# Designing an antibody against a DUF424 domain-containing protein

The target is a DUF424 domain-containing protein from the DPANN group of archaea.

Target sequence: MELAIKIHSSYRNVVALADLDLVGKKFEQDKRQLDIRENFYQEKTITQEEAIQLLQQQADQDSTFNIVGPKAIETAKQAGVISEANTCTVDNIPFALKLA

Starting design, an antibody Fv (HC is the heavy chain and LC the light chain, each numbered sequentially from its first residue): VH: EVQLQESGPSLVKPSQTLSLTCSVTGDSRTIPRWSWIRKFPGNKLEYMGYISSDGSTYYHPSLKSRISITRDTSKNQYYLQLNSVTTEDTATYYCASKSGSVWGAGTTVTVSS VL: DIVLTQSPATLSVTPGDSVSLSCRASQSISTLLHWYQQKSHESPRLLIKYTNQLESGIPSRFSGSGSGTDFTLSINSVETEDFGMYFCQQRLNLPWTFGGGTKLEIK

Backbone model:
Amino acid sequence: MELAIKIHSSYRNVVALADLDLVGKKFEQDKRQLDIRENFYQEKTITQEEAIQLLQQQADQDSTFNIVGPKAIETAKQAGVISEANTCTVDNIPFALKLA
Amino acid sequence: EVQLQESGPSLVKPSQTLSLTCSVTGDSRTIPRWSWIRKFPGNKLEYMGYISSDGSTYYHPSLKSRISITRDTSKNQYYLQLNSVTTEDTATYYCASKSGSVWGAGTTVTVSS
Amino acid sequence: DIVLTQSPATLSVTPGDSVSLSCRASQSISTLLHWYQQKSHESPRLLIKYTNQLESGIPSRFSGSGSGTDFTLSINSVETEDFGMYFCQQRLNLPWTFGGGTKLEIK
Repeated sequence: MELAIKIHSSYRNVVALADLDLVGKKFEQDKRQLDIRENFYQEKTITQEEAIQLLQQQADQDSTFNIVGPKAIETAKQAGVISEANTCTVDNIPFALKLA
Repeated sequence: EVQLQESGPSLVKPSQTLSLTCSVTGDSRTIPRWSWIRKFPGNKLEYMGYISSDGSTYYHPSLKSRISITRDTSKNQYYLQLNSVTTEDTATYYCASKSGSVWGAGTTVTVSS
Repeated sequence: DIVLTQSPATLSVTPGDSVSLSCRASQSISTLLHWYQQKSHESPRLLIKYTNQLESGIPSRFSGSGSGTDFTLSINSVETEDFGMYFCQQRLNLPWTFGGGTKLEIK
């Protein structure tokens, strides 16, 4: 299973992780939108296992997380970076924004 | 430069609640994500759970009905509460960073009548 | 839960020997394995992260290898301060379980 990832360097890094097959798509529900832009989520592709390690290392560095898609969300939960309480949906697409 | 120190009772009676404190110093540059781990007689280590920066927790499934991990960020302290203890909870208890890179000295708790 | 089996339980060596400690997982854990050292009357110390990443401040005589289910901690030319317990821990699935340990002792 492969995922799209991009790490945005800043004072607190932003780790953008998405299901590879969702990159480039847009989802809308009511007044909310998920716009899964390639330039934000995809610098490279990684496997699920590589993502788990990278997410854990980034969490240790106080990074923030922007995670979109069912495969990406499951990976982040497995890594212990997010919980079910952090997860929301737009048009049945799960996502999580974790600032801490 | 981050230092962790566990404190609390060394003896607890069966059926009572075990309460431990982890005090963190030198933490101005470190992420406040902390774990509790215990070591039983016989060198068996058990990962009990953690608390993350946003206050969210994870608990080992076998402990989920009895365990609570909480914090007071103003005091830079993290707490373990384990209810309804038995002699099988006798162990050395450690607080540690979630990454495992920093550990406290440990505190030995005996559960006995 | 993922079970980690460490072998041997005890390894007796002379300072200067090179040694290998084994950790075997009950299912594949990819490379998500940490190694810790615990000396008598001390807390555990992280040696190696993610199979082969040496923690800052750990001597280069320590190294790790493996993937999947079979992992090795190697110590090239054991020094007197290296005697103690060694534990592996998997980080793939919560709860992050530990192995039973290997005691490295002086012959």

The structures and every statement about binding here come from computation; nothing was measured in a laboratory.

## Heavy-chain loops CDR-H1 and CDR-H2

The first variant carried HC Pro32Lys, in CDR-H1. It was predicted to bind more weakly than the starting design, which therefore stayed the working design. Pro32 had made no steady contact with the target, and the new lysine could not be placed with confidence. The contacts don't explain the loss.

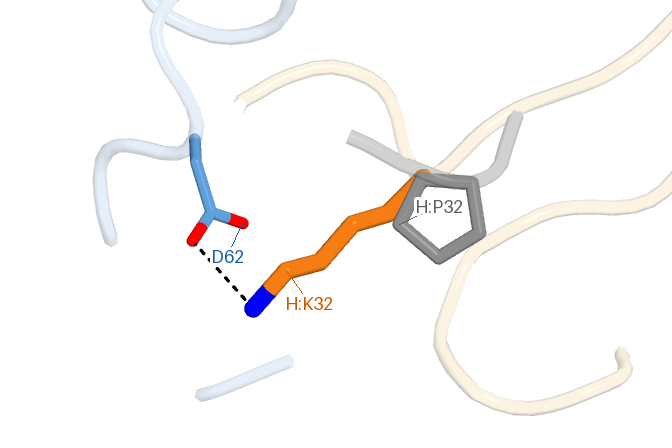
Close-up of HC Pro32Lys near target Asp62, with the old side chain in gray, the new one in orange and the target residue in blue. Dashes in these pictures mark polar contacts in a single prediction; the text follows the consensus of the predictions, so the two can differ.

Next came HC Ser52Asp/Ser53His, two neighboring mutations in CDR-H2. This variant was predicted to bind far more tightly, and it became the working design. Ser52 had only grazed target Lys98, whereas Asp52 formed a salt bridge with it, joining the one already made by HC Asp54. Residue 53 touched target Ala100 lightly both before and after. A second negative charge facing a lysine probably helped, but the two mutations were not separated, so histidine's share is unknown.

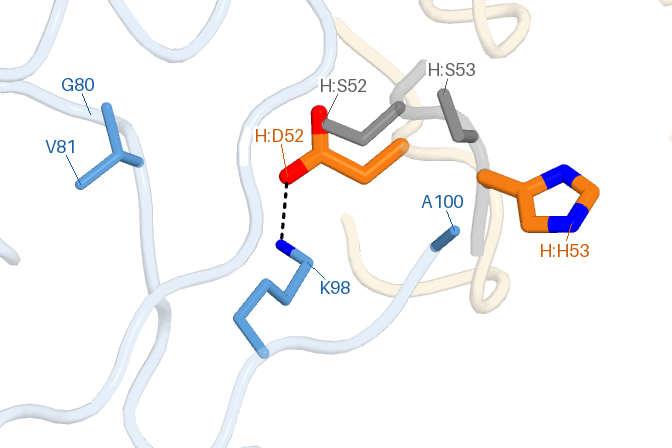
Close-up of HC Ser52Asp/Ser53His beside target Gly80, Val81, Lys98 and Ala100.

## CDR-L3, then CDR-H3 with CDR-L1

LC Leu94Thr changed a residue in CDR-L3. The prediction was weaker binding, and the working design stayed as it was. Leu94 had made light contacts with target Lys77, Gln78 and Gly80, and Thr94 kept none of them steadily. LC Tyr50 now packed against target Gln56, but that did not make up the difference. Threonine is smaller and more polar than leucine, which may be why the contacts were lost.

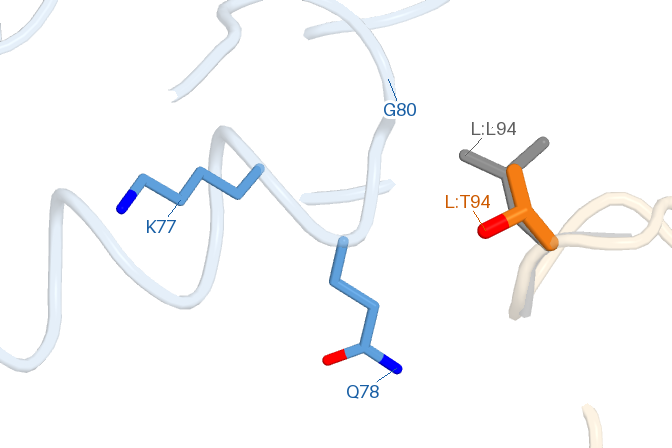
Close-up of LC Leu94Thr beside target Lys77, Gln78 and Gly80.

HC Ser99Pro/LC Ser30Thr paired a CDR-H3 mutation with one in CDR-L1. Binding was predicted to be far weaker, so the variant was set aside. Locally, little seemed wrong: Pro99 packed against target Asp60, which Ser99 had only brushed, and Thr30 kept serine's packing against target Glu49. Elsewhere the contacts were reshuffled. HC Lys98 lost its hydrogen bond to the backbone of target Gly80, HC Ile31 lost its packing on target Asp62, and HC Arg33 exchanged a hydrogen bond to the backbone of target Ala59 for one to that of Gly80. HC Ser56 gained a hydrogen bond to target Lys98, and LC Tyr50 gained packing on target Gln56. This mixture does not account for so large a drop, nor does it show which mutation was responsible.

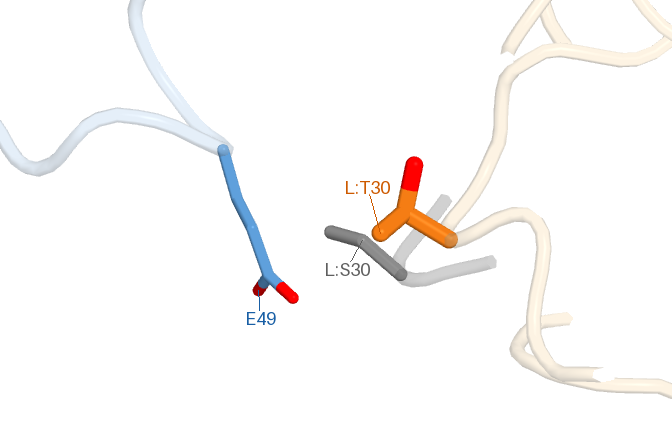
Close-up of LC Ser30Thr beside target Glu49.

## CDR-H1, CDR-H2 and CDR-L1

HC Thr30Asn/Asp54Gln altered one residue in CDR-H1 and one in CDR-H2. The variant was predicted to bind far more weakly and was not carried forward. Thr30 had made only light contact with target Asp62. Asp54 had done more, with a hydrogen bond to target Asn86 and a salt bridge to target Lys98. Neither replacement could be placed reliably. Glutamine has no charge and so cannot form that salt bridge, a likely part of the loss, though the mutations were not tested apart.

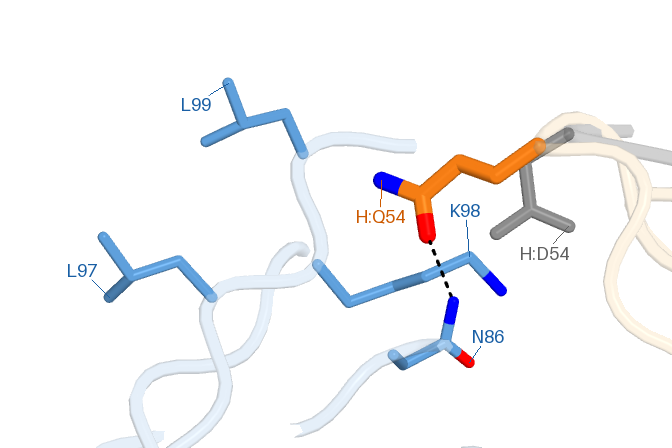
Close-up of HC Asp54Gln beside target Asn86, Leu97, Lys98 and Leu99.

HC Tyr50Gln/LC Ser30Arg followed, in CDR-H2 and CDR-L1. Again much weaker binding was predicted, and the working design was kept. The side chain of Tyr50 had hydrogen-bonded to the backbone of target Gly80, and Ser30 had packed against target Glu49. Neither new residue had a dependable position in the model. Losing the aromatic ring at HC 50 may have hurt. Arginine might have been expected to suit the acidic Glu49, but no such pairing could be read from the model. The two effects remain tangled.

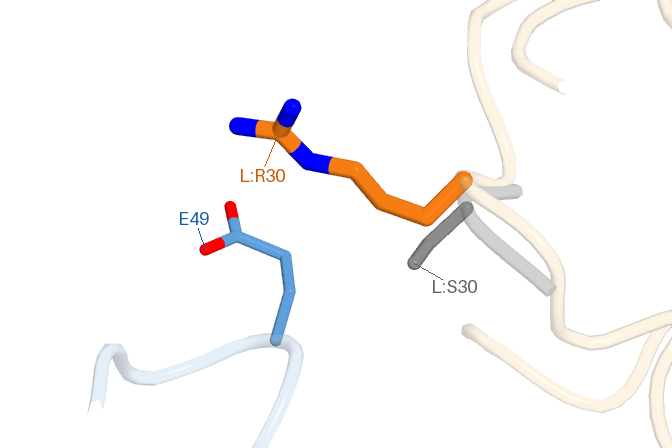
Close-up of LC Ser30Arg beside target Glu49.

## CDR-L2 and CDR-H1, with a return to CDR-H3

LC Gln53Tyr, in CDR-L2, left predicted binding essentially unchanged, and the working design stayed in place. The binder's Gln53 had hydrogen-bonded to target Gln57. Tyr53 gave that up for light contact with target Gln53 and Gln57. The larger aromatic side chain may have offset the lost hydrogen bond.

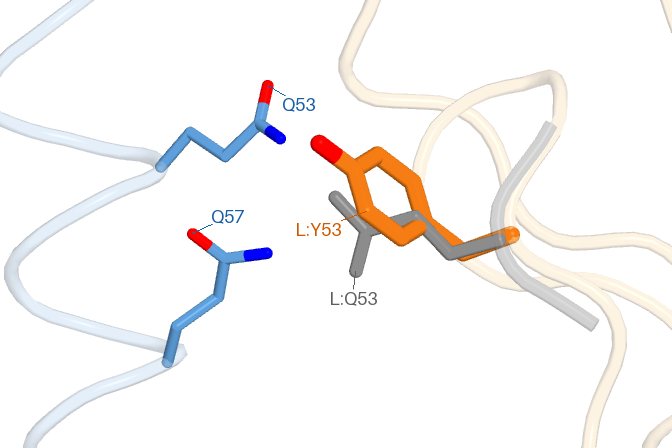
Close-up of LC Gln53Tyr beside target Gln53 and Gln57.

HC Arg29Ser removed a positive charge from CDR-H1. The variant was predicted to bind more weakly and went no further. Arg29 had lightly touched target Asp62; Ser29 made no steady contact, and the nearby HC Ile31 lost its packing on the same aspartate. Losing a positive charge close to an acidic residue is a plausible reason.

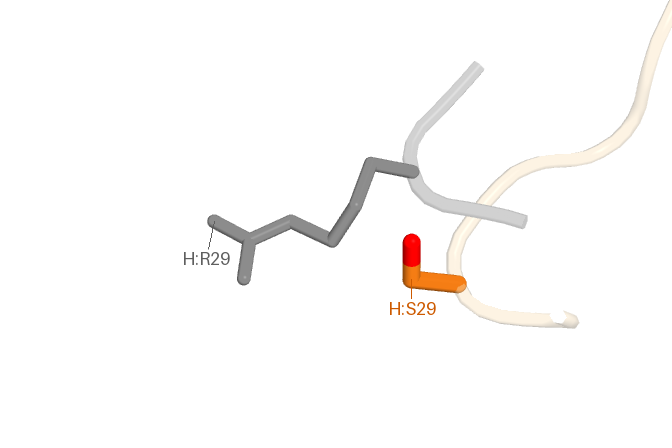
Close-up of HC Arg29Ser, with no target residue near enough to be drawn.

LC Glu55Leu, in CDR-L2, was predicted to bind more tightly and became the new working design. Position 55 made no steady contact with the target as either glutamate or leucine. Over on the heavy chain, Tyr50 gained packing on target Gly80, and Asp52 gained packing on target Lys98. Why a residue with no contact of its own should matter is not clear from the model.

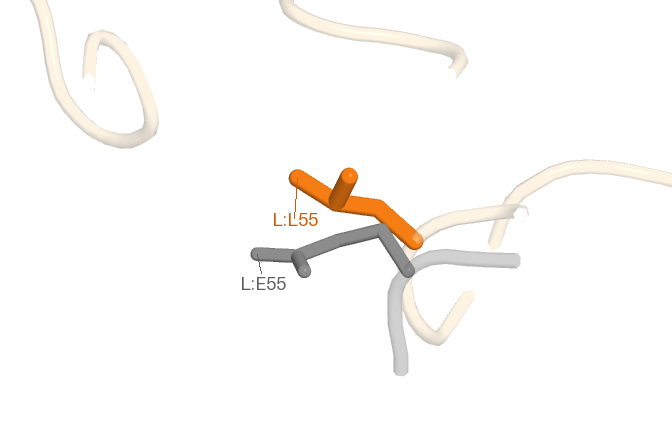
Close-up of LC Glu55Leu, with no target residue near enough to be drawn.

HC Arg29Ser/Pro32Lys combined two CDR-H1 mutations already seen singly. This time predicted binding was about the same, and the working design did not change. Arg29's light contacts with target Arg12 and Asp62 disappeared, and Lys32 made no steady contact. HC Ile31 lost its packing on both of those target residues, along with its backbone hydrogen bond to Asp62. In return, HC Arg33 formed a salt bridge with target Asp60, which may have balanced the losses.

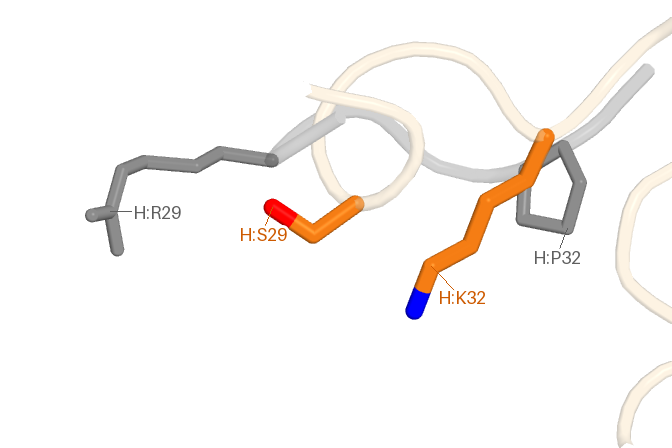
Close-up of HC Arg29Ser/Pro32Lys, with no target residue near enough to be drawn.

HC Pro32Lys/Lys98Ala joined the same CDR-H1 lysine to a mutation in CDR-H3. Weaker binding was predicted, and the variant was dropped. Lys32 now packed against target Asp62 and formed a salt bridge with it, while HC Arg33 gained a salt bridge to target Asp60 and a hydrogen bond to the backbone of target Gly80. Against that, HC Ile31 lost its contacts with target Arg12 and Asp62, and Ala98 lost the hydrogen bond that the binder's Lys98 had made to the backbone of Gly80. Alanine's small, nonpolar side chain cannot replace that bond, which may have contributed, but the pair does not isolate it.

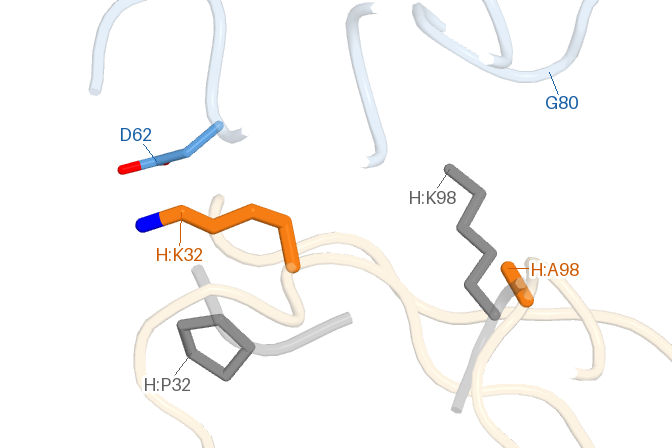
Close-up of HC Pro32Lys/Lys98Ala beside target Asp62 and Gly80.

## CDR-L1 and CDR-L3

LC Ser28Pro/Leu92Phe placed one mutation in CDR-L1 and one in CDR-L3. The variant was predicted to bind more tightly, and both mutations were carried forward. Ser28's light contact with target Glu49 was lost. Phe92 kept the backbone hydrogen bond to target Gln78 that Leu92 had made, and added packing on target Glu49 and Ile52. LC Tyr50 also packed on target Gln56. Phenylalanine's larger aromatic surface is a reasonable explanation, though proline's contribution was not tested alone.

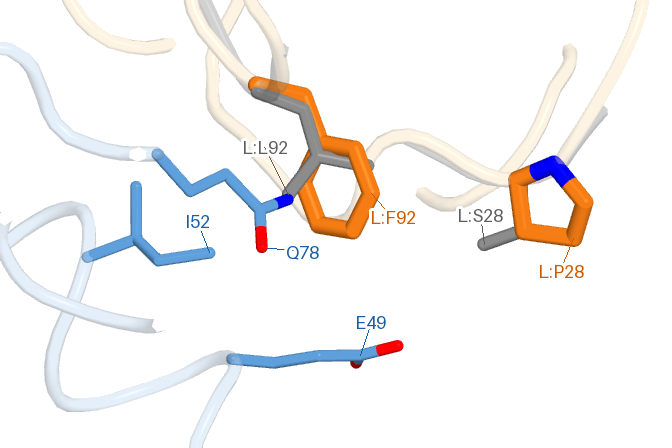
Close-up of LC Ser28Pro/Leu92Phe beside target Glu49, Ile52 and Gln78.

LC Trp96Ile, also in CDR-L3, was predicted to bind far more weakly, leaving the working design unchanged. Trp96 had touched target Gln56, Ala79 and Gly80 only lightly, and Ile96 had no reliable position. The smaller, non-aromatic side chain may fill this site poorly, although such light contacts do not fully explain so large a loss.

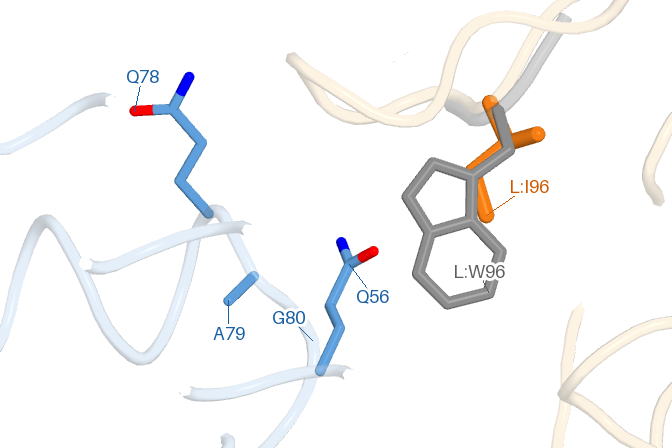
Close-up of LC Trp96Ile beside target Gln56, Gln78, Ala79 and Gly80.

## CDR-H2 with CDR-L1, and CDR-L3

HC His53Ser/LC Thr31Asn was predicted to bind more weakly, and the working design held its place. By this stage His53 packed against target Lys98 and hydrogen-bonded to the backbone of target Leu99; Ser53 did neither. Asn31 preserved threonine's hydrogen bond to target Gln53. HC Ile31 lost its packing on target Arg12 and its backbone hydrogen bond to target Asp62, and HC Asp52 lost its packing on Lys98. Serine's smaller size probably mattered, but a cost from Asn31 cannot be excluded.

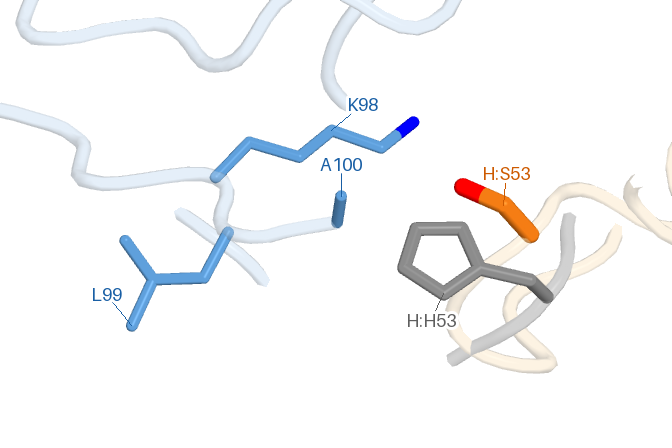
Close-up of HC His53Ser beside target Lys98, Leu99 and Ala100.

LC Asn93Leu/Trp96Ile returned to CDR-L3. Much weaker binding was predicted, and the variant was not adopted. Leu93 packed on target Gln78 just as Asn93 had, while Ile96 made no steady contact. HC Ile31 also lost its contacts with target Arg12 and Asp62. Since Trp96Ile alone had given a similarly large loss, it may account for much of this one; the effect of Leu93 is unresolved.

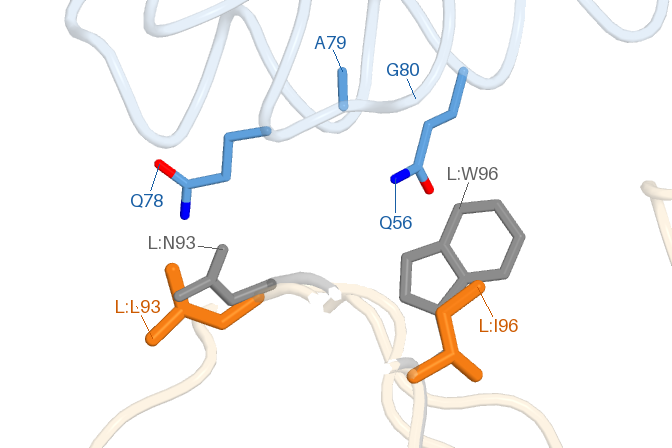
Close-up of LC Asn93Leu/Trp96Ile beside target Gln56, Gln78, Ala79 and Gly80.

## The final design

The best design overall was the one that gained LC Ser28Pro/Leu92Phe. It also carried HC Ser52Asp/Ser53His and LC Glu55Leu, and it was predicted to bind far more tightly than the starting design.

Final design: VH: EVQLQESGPSLVKPSQTLSLTCSVTGDSRTIPRWSWIRKFPGNKLEYMGYIDHDGSTYYHPSLKSRISITRDTSKNQYYLQLNSVTTEDTATYYCASKSGSVWGAGTTVTVSS VL: DIVLTQSPATLSVTPGDSVSLSCRASQPISTLLHWYQQKSHESPRLLIKYTNQLLSGIPSRFSGSGSGTDFTLSINSVETEDFGMYFCQQRFNLPWTFGGGTKLEIK

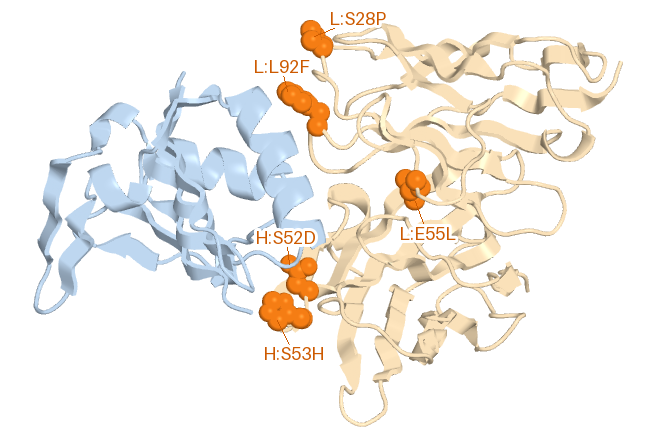
The whole final complex, with the target in pale blue, the binder in pale orange and the side chains that differ from the start shown as orange spheres.

## What this target wants from a binder

The predictions favor negative charge in CDR-H2 facing target Lys98. Aspartate at HC 52 and 54 fits that role, and histidine at HC 53 adds contacts with Lys98 and Leu99. Replacing Asp54 or His53 accompanied losses, though always alongside another mutation. Tyrosine at HC 50 and lysine at HC 98 both reach the backbone of target Gly80, and the predictions favor keeping them, with the same caution.

In CDR-H1, Arg33 suits the acidic Asp60 and Asp62, while Ile31 packs nearby. Arg29 is best kept, and lysine at HC 32 brought no predicted gain in any variant, even when it formed a salt bridge.

On the light chain, the predictions favor tryptophan at 96 and leucine at 94 over smaller side chains, and phenylalanine at 92 for packing on Glu49 and Ile52. A small residue at 30 seems safer than arginine. Position 53 tolerates either glutamine or tyrosine, and leucine is preferred over glutamate at 55 for reasons the contacts do not show.

The main things to avoid are removing the acids that face Lys98, shrinking the side chains at LC 94 and 96, and assuming that a new contact will repay the loss of an established one.